# A minibinder for a DUF1492 protein

The target is a DUF1492 domain-containing protein from Catenibacterium mitsuokai, and the sequence used here may be one domain of it. Its site is mostly helical, with a tryptophan, a tyrosine and several aliphatic side chains lying among charged residues.

Target sequence: MSRVKEQLENYRFLKERVEYLENRLVNVKAISYSSYGSTGIPKTKQDLILEKDELIKEMDETRRLVYSIKDTKLRCILCYRYLDGMTIEQVADEMNYSAHHVWKMLRDALSELENAHKCT

Starting minibinder, 91 residues: MSRGMSPRARRYLREAVRNAREALEEVEGEAPPERLDKVIDDFFDALYEMESDEGYDEEAYRLAMRFLDRLLDSAEEAEEILERLEELAEA

Predicted starting complex, target first:
Amino acid sequence: MSRVKEQLENYRFLKERVEYLENRLVNVKAISYSSYGSTGIPKTKQDLILEKDELIKEMDETRRLVYSIKDTKLRCILCYRYLDGMTIEQVADEMNYSAHHVWKMLRDALSELENAHKCT
Amino acid sequence: MSRGMSPRARRYLREAVRNAREALEEVEGEAPPERLDKVIDDFFDALYEMESDEGYDEEAYRLAMRFLDRLLDSAEEAEEILERLEELAEA
Repeated sequence: MSRVKEQLENYRFLKERVEYLENRLVNVKAISYSSYGSTGIPKTKQDLILEKDELIKEMDETRRLVYSIKDTKLRCILCYRYLDGMTIEQVADEMNYSAHHVWKMLRDALSELENAHKCT
Repeated sequence: MSRGMSPRARRYLREAVRNAREALEEVEGEAPPERLDKVIDDFFDALYEMESDEGYDEEAYRLAMRFLDRLLDSAEEAEEILERLEELAEA
């Protein structure tokens, strides 16, 4: 699997992890005091904020990768598939295309991204 | 239409699976991505035949769609699914 495909596939994991961290951070006072350290800024809260910030930076890198595609339809199809996490059938319904056409558009978009990242 | 995969849908799936096996072996030999166009067309033809059955084989349909989905991202995963599809096509 290419580095580009790995980065795109990983976005769903990052998005899920960020949502988890946001929920934990919102509920810190609603959860027991065990989330705090003994003497100051809670270590687990600070660690969660730092992790969340790093994951958001990685997500931004992936979004910029997708946004580099100049063809509007190819860019939109990548957004639906990899940023929004839709299946090929869901993307087809959203764009009013056949699943066959969406598959071929995704192949073309992925090939364009891979070629752009192989340039030296 | 018969219950499960019709003889026509099975024939289309068998041809698609055969072509996919040949193409994946060439991809490991660094065959160009364009070789996959016929495989993809054959698989979507097989899916169309499966959908036209009133009692279509849901397992075969889902495996074929999953093969196409995973083929974009992971040739190794797609290969595993292809093995299962080869068994279904020969049954």

All structures and binding effects described here are computed, and none is measured.

At the start, the binder meets the target with two helices. On helix 2, Ile40 and Phe44 lie against target Trp103, while Asp37 and Asp41 form salt bridges with target Arg107 and Lys104. Helix 3 runs from target Glu89 past Trp103 to Lys5 and Glu9. Each mutant is compared with the reference, the best design so far, which is initially the starting sequence.

## The end of helix 3

Once L72S is in the sequence, predicted affinity is lower. Binder Leu72, on helix 3, rests against target Trp103, Leu106, Arg107 and Leu110, and makes a backbone hydrogen bond with Lys5. The mutant cannot be placed reliably on the target, plausibly because a small, polar serine leaves this greasy patch uncovered. Leucine stays.

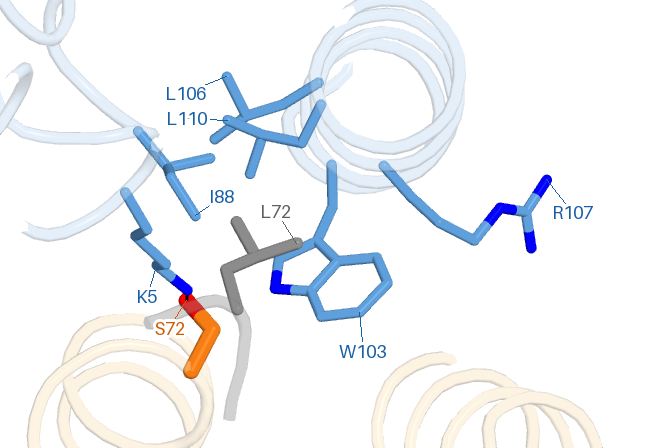
L72S, with the old side chain in gray, the new one in orange, and target residues including Trp103, Leu106 and Leu110 in blue. Dashes in these pictures mark polar contacts in a single prediction; the description keeps to bonds found in a majority of the models.

L71N/L72K likely disfavors complex formation, and strongly. Both binder leucines touch target Trp103 in the reference, and their polar replacements yield no trustworthy pose. Burying a lysine charge would be costly, though its effect cannot be separated from that of the asparagine. Neither is kept.

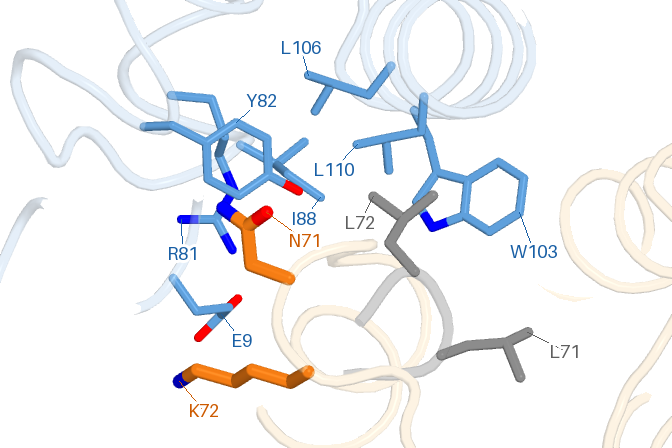
L71N/L72K, shown with target Tyr82, Trp103, Leu106 and Leu110.

Note on D73M: it greatly improves predicted affinity for the target. Binder Asp73, at the end of helix 3, has a salt bridge with target Arg81 and a hydrogen bond to Tyr82, but also sits against the like charge of Glu9. Methionine gives up both polar bonds, still lies along Glu9 and Tyr82, and reaches target Lys5 and Leu110. Relief of repulsion and added nonpolar contact probably outweigh the loss. This mutant becomes the reference.

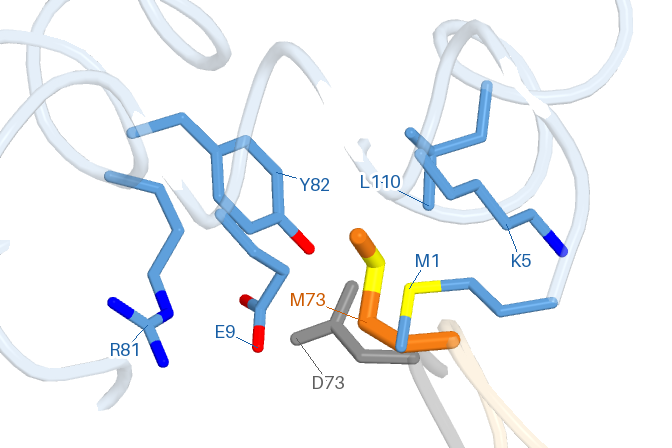
D73M among target Lys5, Glu9, Arg81, Tyr82 and Leu110.

## Along helix 3 and beyond it

Here is the call for M65Y: predicted binding is flat. On helix 3, binder Met65 touches target Ile88 and Glu89. Tyrosine touches Glu89 and Ala99 instead, and binder Asp69 also loses contact with Ile88. The exchange appears even, and Met65 stays.

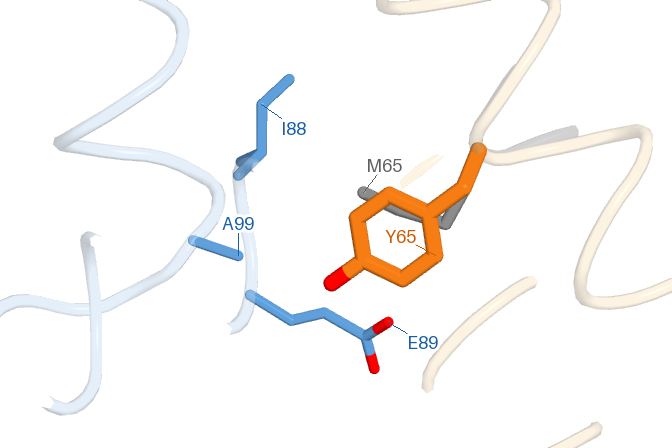
M65Y beside target Ile88, Glu89 and Ala99.

Versus the reference, S74D is predicted to bind about equally well. Binder Ser74, in the loop after helix 3, only grazes target Met1, and aspartate does the same. The added charge finds no partner and is not carried forward.

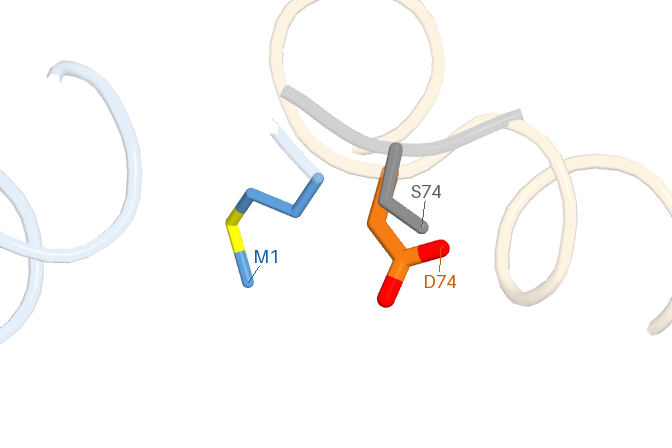
S74D near target Met1.

After E90G, the binder likely binds as before. Position 90 is on binder helix 4, where neither glutamate nor glycine makes lasting contact with the target, which probably explains the indifference. The reference stands.

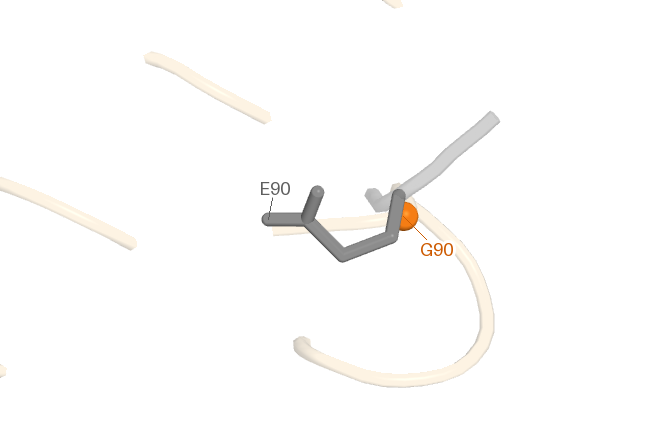
E90G, with no target residue close enough to draw.

Once M65Y/S74D is in the sequence, affinity is expected to be essentially unchanged. Binder Tyr65 now adds target Ala99 while retaining Ile88 and Glu89, and binder Asp74 settles against target Met1. Binder Asp69 again loses Ile88. The extra contact brings no evident gain, and the pair is set aside.

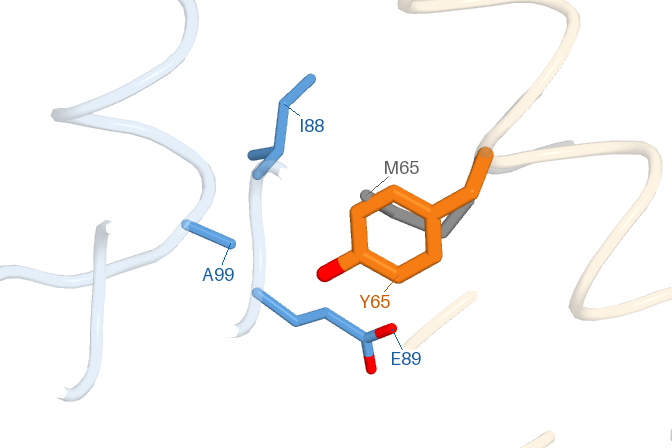
The M65Y mutation of this pair, with target Ile88, Glu89 and Ala99.

## Around target Trp103 and Glu9

F44M/L72I likely disfavors complex formation by a wide margin. In the reference, binder Phe44 covers target Ala99, His100 and Trp103, and binder Leu72 meets the same tryptophan. The mutant has no dependable pose. Both replacements are hydrophobic, which suggests that shape matters too, but this pair cannot apportion the loss. It is dropped.

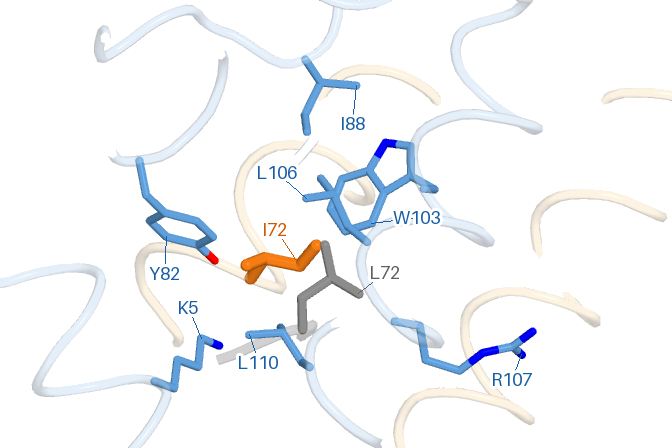
The L72I mutation of this pair, with target Trp103, Leu106, Arg107 and Leu110.

Note on R70E/L71V: it weakens modelled affinity for the target. Binder Arg70, on helix 3, forms a salt bridge with target Glu9, and glutamate puts a like charge there instead. Binder Val71 and Leu68 gain contact with target Trp103, but binder Asp41 loses its bridge to Lys104, and binder Glu51 comes near target Glu89. Poorer charge pairing is a plausible cause, although valine may contribute. Neither mutation is kept.

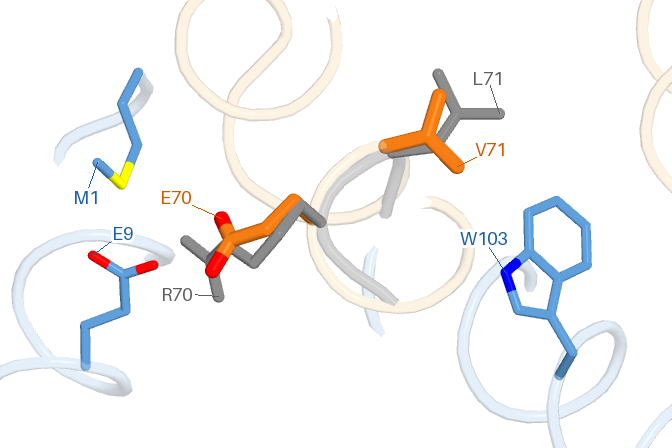
R70E/L71V with target Met1, Glu9 and Trp103.

The call for R70F is that predicted binding is down. The bridge to target Glu9 disappears, and phenylalanine finds no steady contact in return. Binder Asp69 also loses target Ile88 and ends up near Glu9. Both replacements at position 70 therefore point to the value of a positive partner for Glu9, and arginine stays.

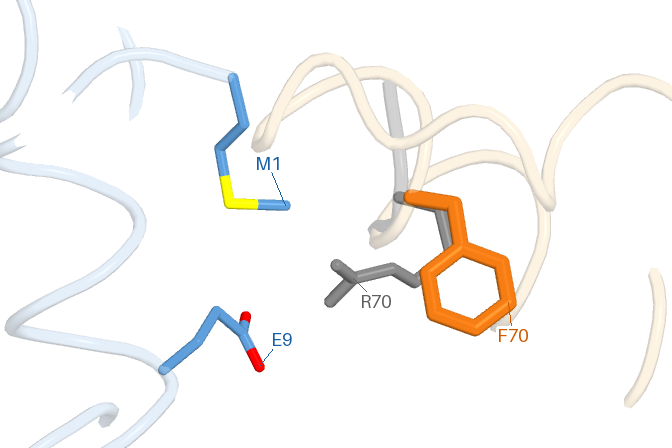
R70F with target Met1 and Glu9.

Against the reference, D69E is expected to bind about as well. The longer acid on helix 3 keeps its contact with target Ile88 but loses the salt bridge to Arg81, while binder Leu71 sits more fully against target Trp103. Either that bridge contributes little or the packing compensates. Asp69 is retained.

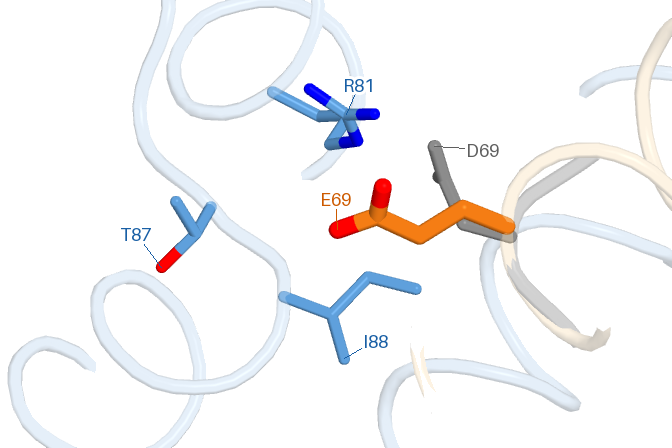
D69E beside target Arg81, Thr87 and Ile88.

After S74K, the binder likely holds the target much as before. The loop residue trades a glancing contact with target Met1 for a position near the like charge of Lys5. Binder Asp69 loses target Ile88 and nears Glu9, and binder Met73 loses target Leu110. These changes look unfavorable and do not explain the neutral result. Ser74 stays.

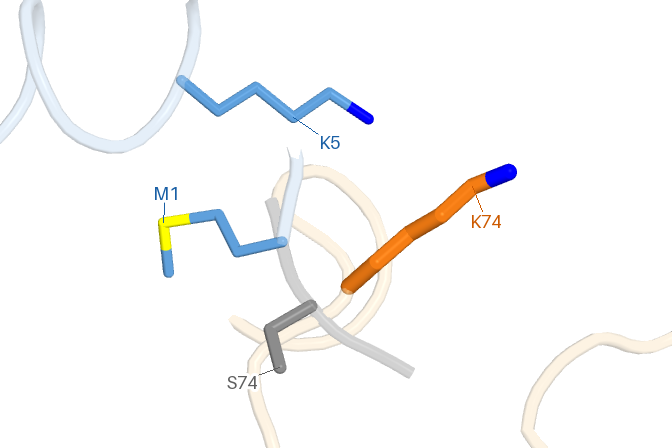
S74K near target Met1 and Lys5.

## The nonpolar surface from target Ala99 to Leu110

With L72M/M73L in the sequence, computed affinity is far lower. Binder Met72 retains target Trp103, Leu106 and Leu110 but loses Arg107. Binder Leu73 retains target Lys5 and Glu9 but loses Tyr82 and Leu110, perhaps because it lacks methionine's reach. Either mutation could account for the drop, and the swap is discarded.

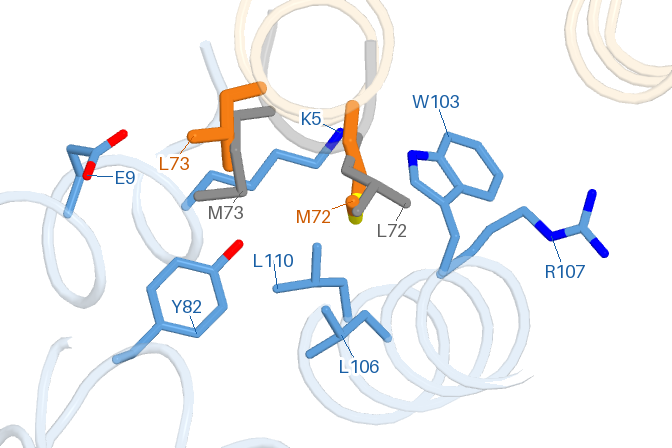
L72M/M73L with target Lys5, Glu9, Tyr82, Trp103, Arg107 and Leu110.

L72F likely disfavors complex formation severely. No reliable pose emerges to show what replaces leucine's contacts. A rigid, flat ring may not fit between target Trp103, Leu106 and Leu110, however hydrophobic it is. The reference is unchanged.

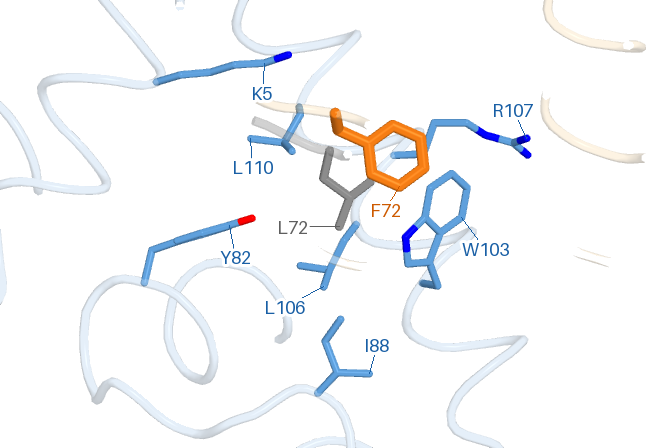
L72F, shown with target Trp103, Leu106, Arg107 and Leu110.

Note on L72A/S74E: it sharply weakens predicted affinity. Binder Ala72 keeps the backbone hydrogen bond to target Lys5 and still touches Trp103, but falls short of Leu106, Arg107 and Leu110. Binder Glu74 gains a salt bridge to Lys5 while approaching the like charge of target Glu114. Other mutations at 74 are neutral, so lost packing at 72 is the likelier cause, though it is not isolated here. Both are dropped.

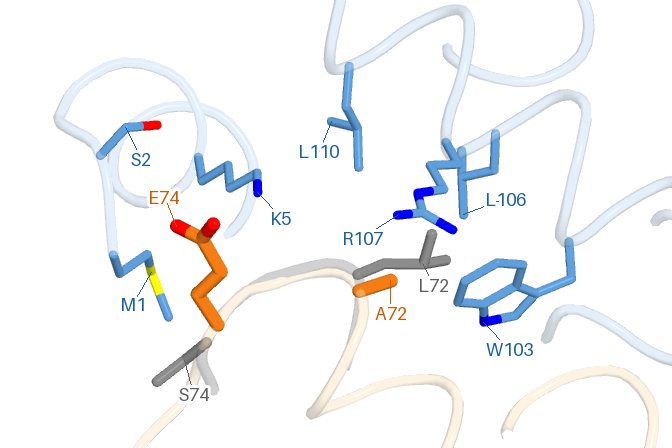
L72A/S74E with target Lys5, Trp103, Leu106, Arg107 and Leu110.

Here is the call for F44M alone: modelled binding is far down. On helix 2, methionine keeps target His100 but loses Ala99 and Trp103. Contacts shift elsewhere too. Binder Met65 leaves target Ile88 and Glu89, and binder Leu68 trades its backbone hydrogen bond to Trp103 for packing. The broad aromatic ring may thus help seat both helices, and Phe44 stays.

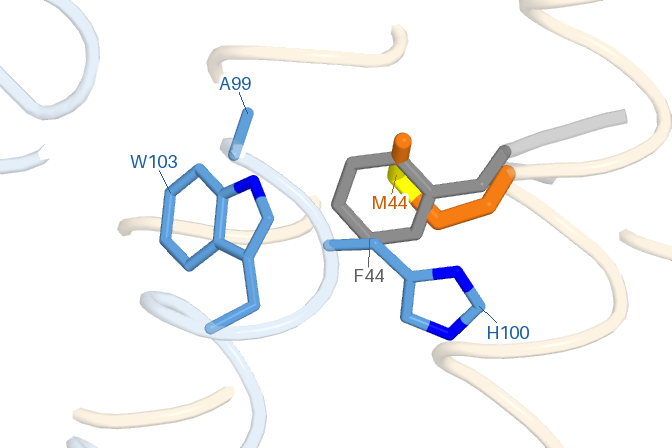
F44M beside target Ala99, His100 and Trp103.

Versus the reference, M73F is predicted to bind worse. Phenylalanine touches target Lys5, Glu9, Tyr82 and Leu110, as methionine does, and adds Met1, so the contacts alone do not explain the loss. A flexible chain may follow this surface more comfortably than a ring. Met73 is retained.

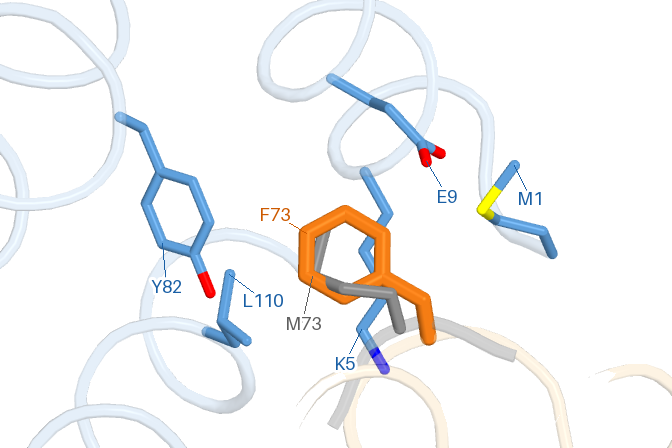
M73F among target Met1, Lys5, Glu9, Tyr82 and Leu110.

After L72W, the binder likely binds much more loosely. The mutant cannot be positioned with confidence, and tryptophan is presumably too bulky for the space leucine fills beside target Trp103. Smaller and larger replacements alike fare poorly, which suggests a close steric fit. Leu72 stays.

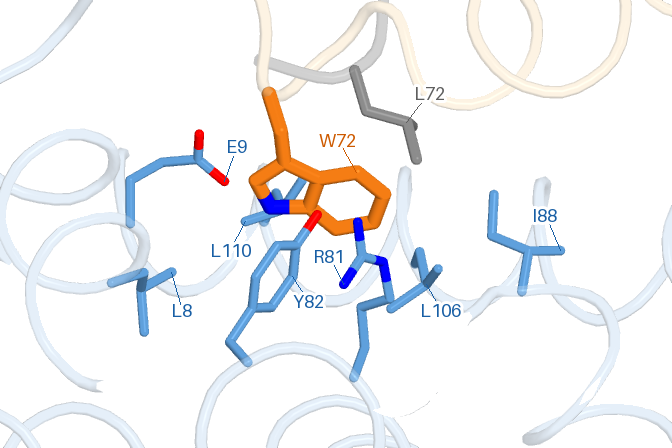
L72W, shown with target Tyr82, Ile88, Leu106 and Leu110.

## Helix 2 and target Arg107

Once P33R/I40G is in the sequence, predicted affinity is higher. Both positions are on binder helix 2. Pro33 has no lasting target contact, whereas arginine forms a salt bridge with target Asp108 and lies along Arg107 despite their like charges. Binder Ile40 rests on target Trp103, whereas glycine only brushes His100 and Trp103. Elsewhere, binder Leu36 gains contact with Arg107, and binder Glu30 pairs with target Lys5, though it also nears Glu114.

The new bridges may supply the gain, or removing proline and a bulky side chain may let the helix settle differently. Neither mutation is tested alone, so the credit belongs to the pair, which is carried forward.

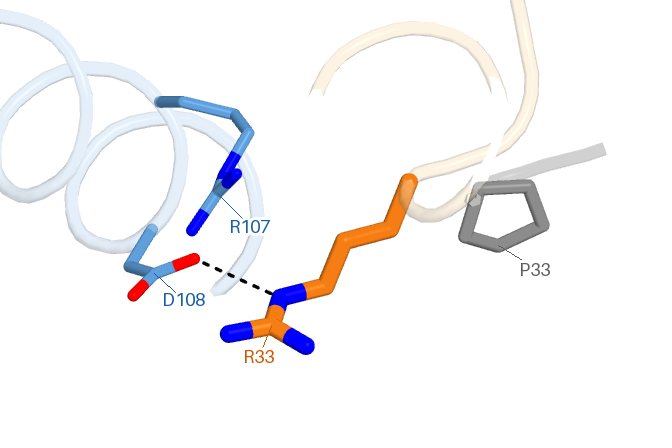
The P33R mutation of this pair, with target Arg107 and Asp108.

## The whole interface

The best design overall is P33R/I40G/D73M. It is predicted to bind far better than the start, and its interface is modelled with confidence.

Final sequence: MSRGMSPRARRYLREAVRNAREALEEVEGEAPRERLDKVGDDFFDALYEMESDEGYDEEAYRLAMRFLDRLLMSAEEAEEILERLEELAEA

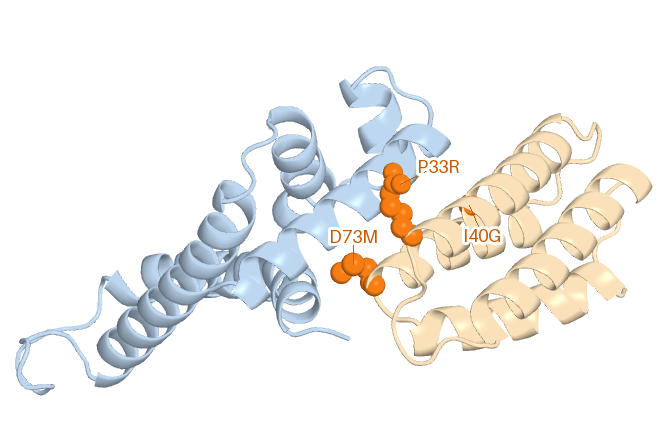
The final complex, with the target in pale blue, the binder in pale orange, and the side chains that differ from the start as orange spheres.

The predictions favor closely fitted nonpolar side chains around target Trp103. At binder position 44, that means a phenylalanine ring spanning Ala99, His100 and Trp103. At 72, it means a leucine reaching Trp103, Leu106, Arg107 and Leu110. Position 73 does best with a long, flexible, uncharged methionine along target Glu9, Tyr82 and Leu110.

Around this core, the predictions favor complementary charge, most clearly binder Arg70 opposite target Glu9. Binder Arg33, facing target Asp108, is favored in combination with Gly40. Binder Glu30, Asp37, Asp41 and Asp69 pair with target Lys5, Arg107, Lys104 and Arg81, respectively, though none of these bridges is shown to be essential. Binder positions 65, 69, 74 and 90 tolerate the replacements tried without gaining from them.

The changes to avoid, by these predictions, are altering the size, shape or polarity of binder Leu72, exchanging the ring at 44 for methionine, removing the positive charge at 70, and placing aspartate or phenylalanine at 73.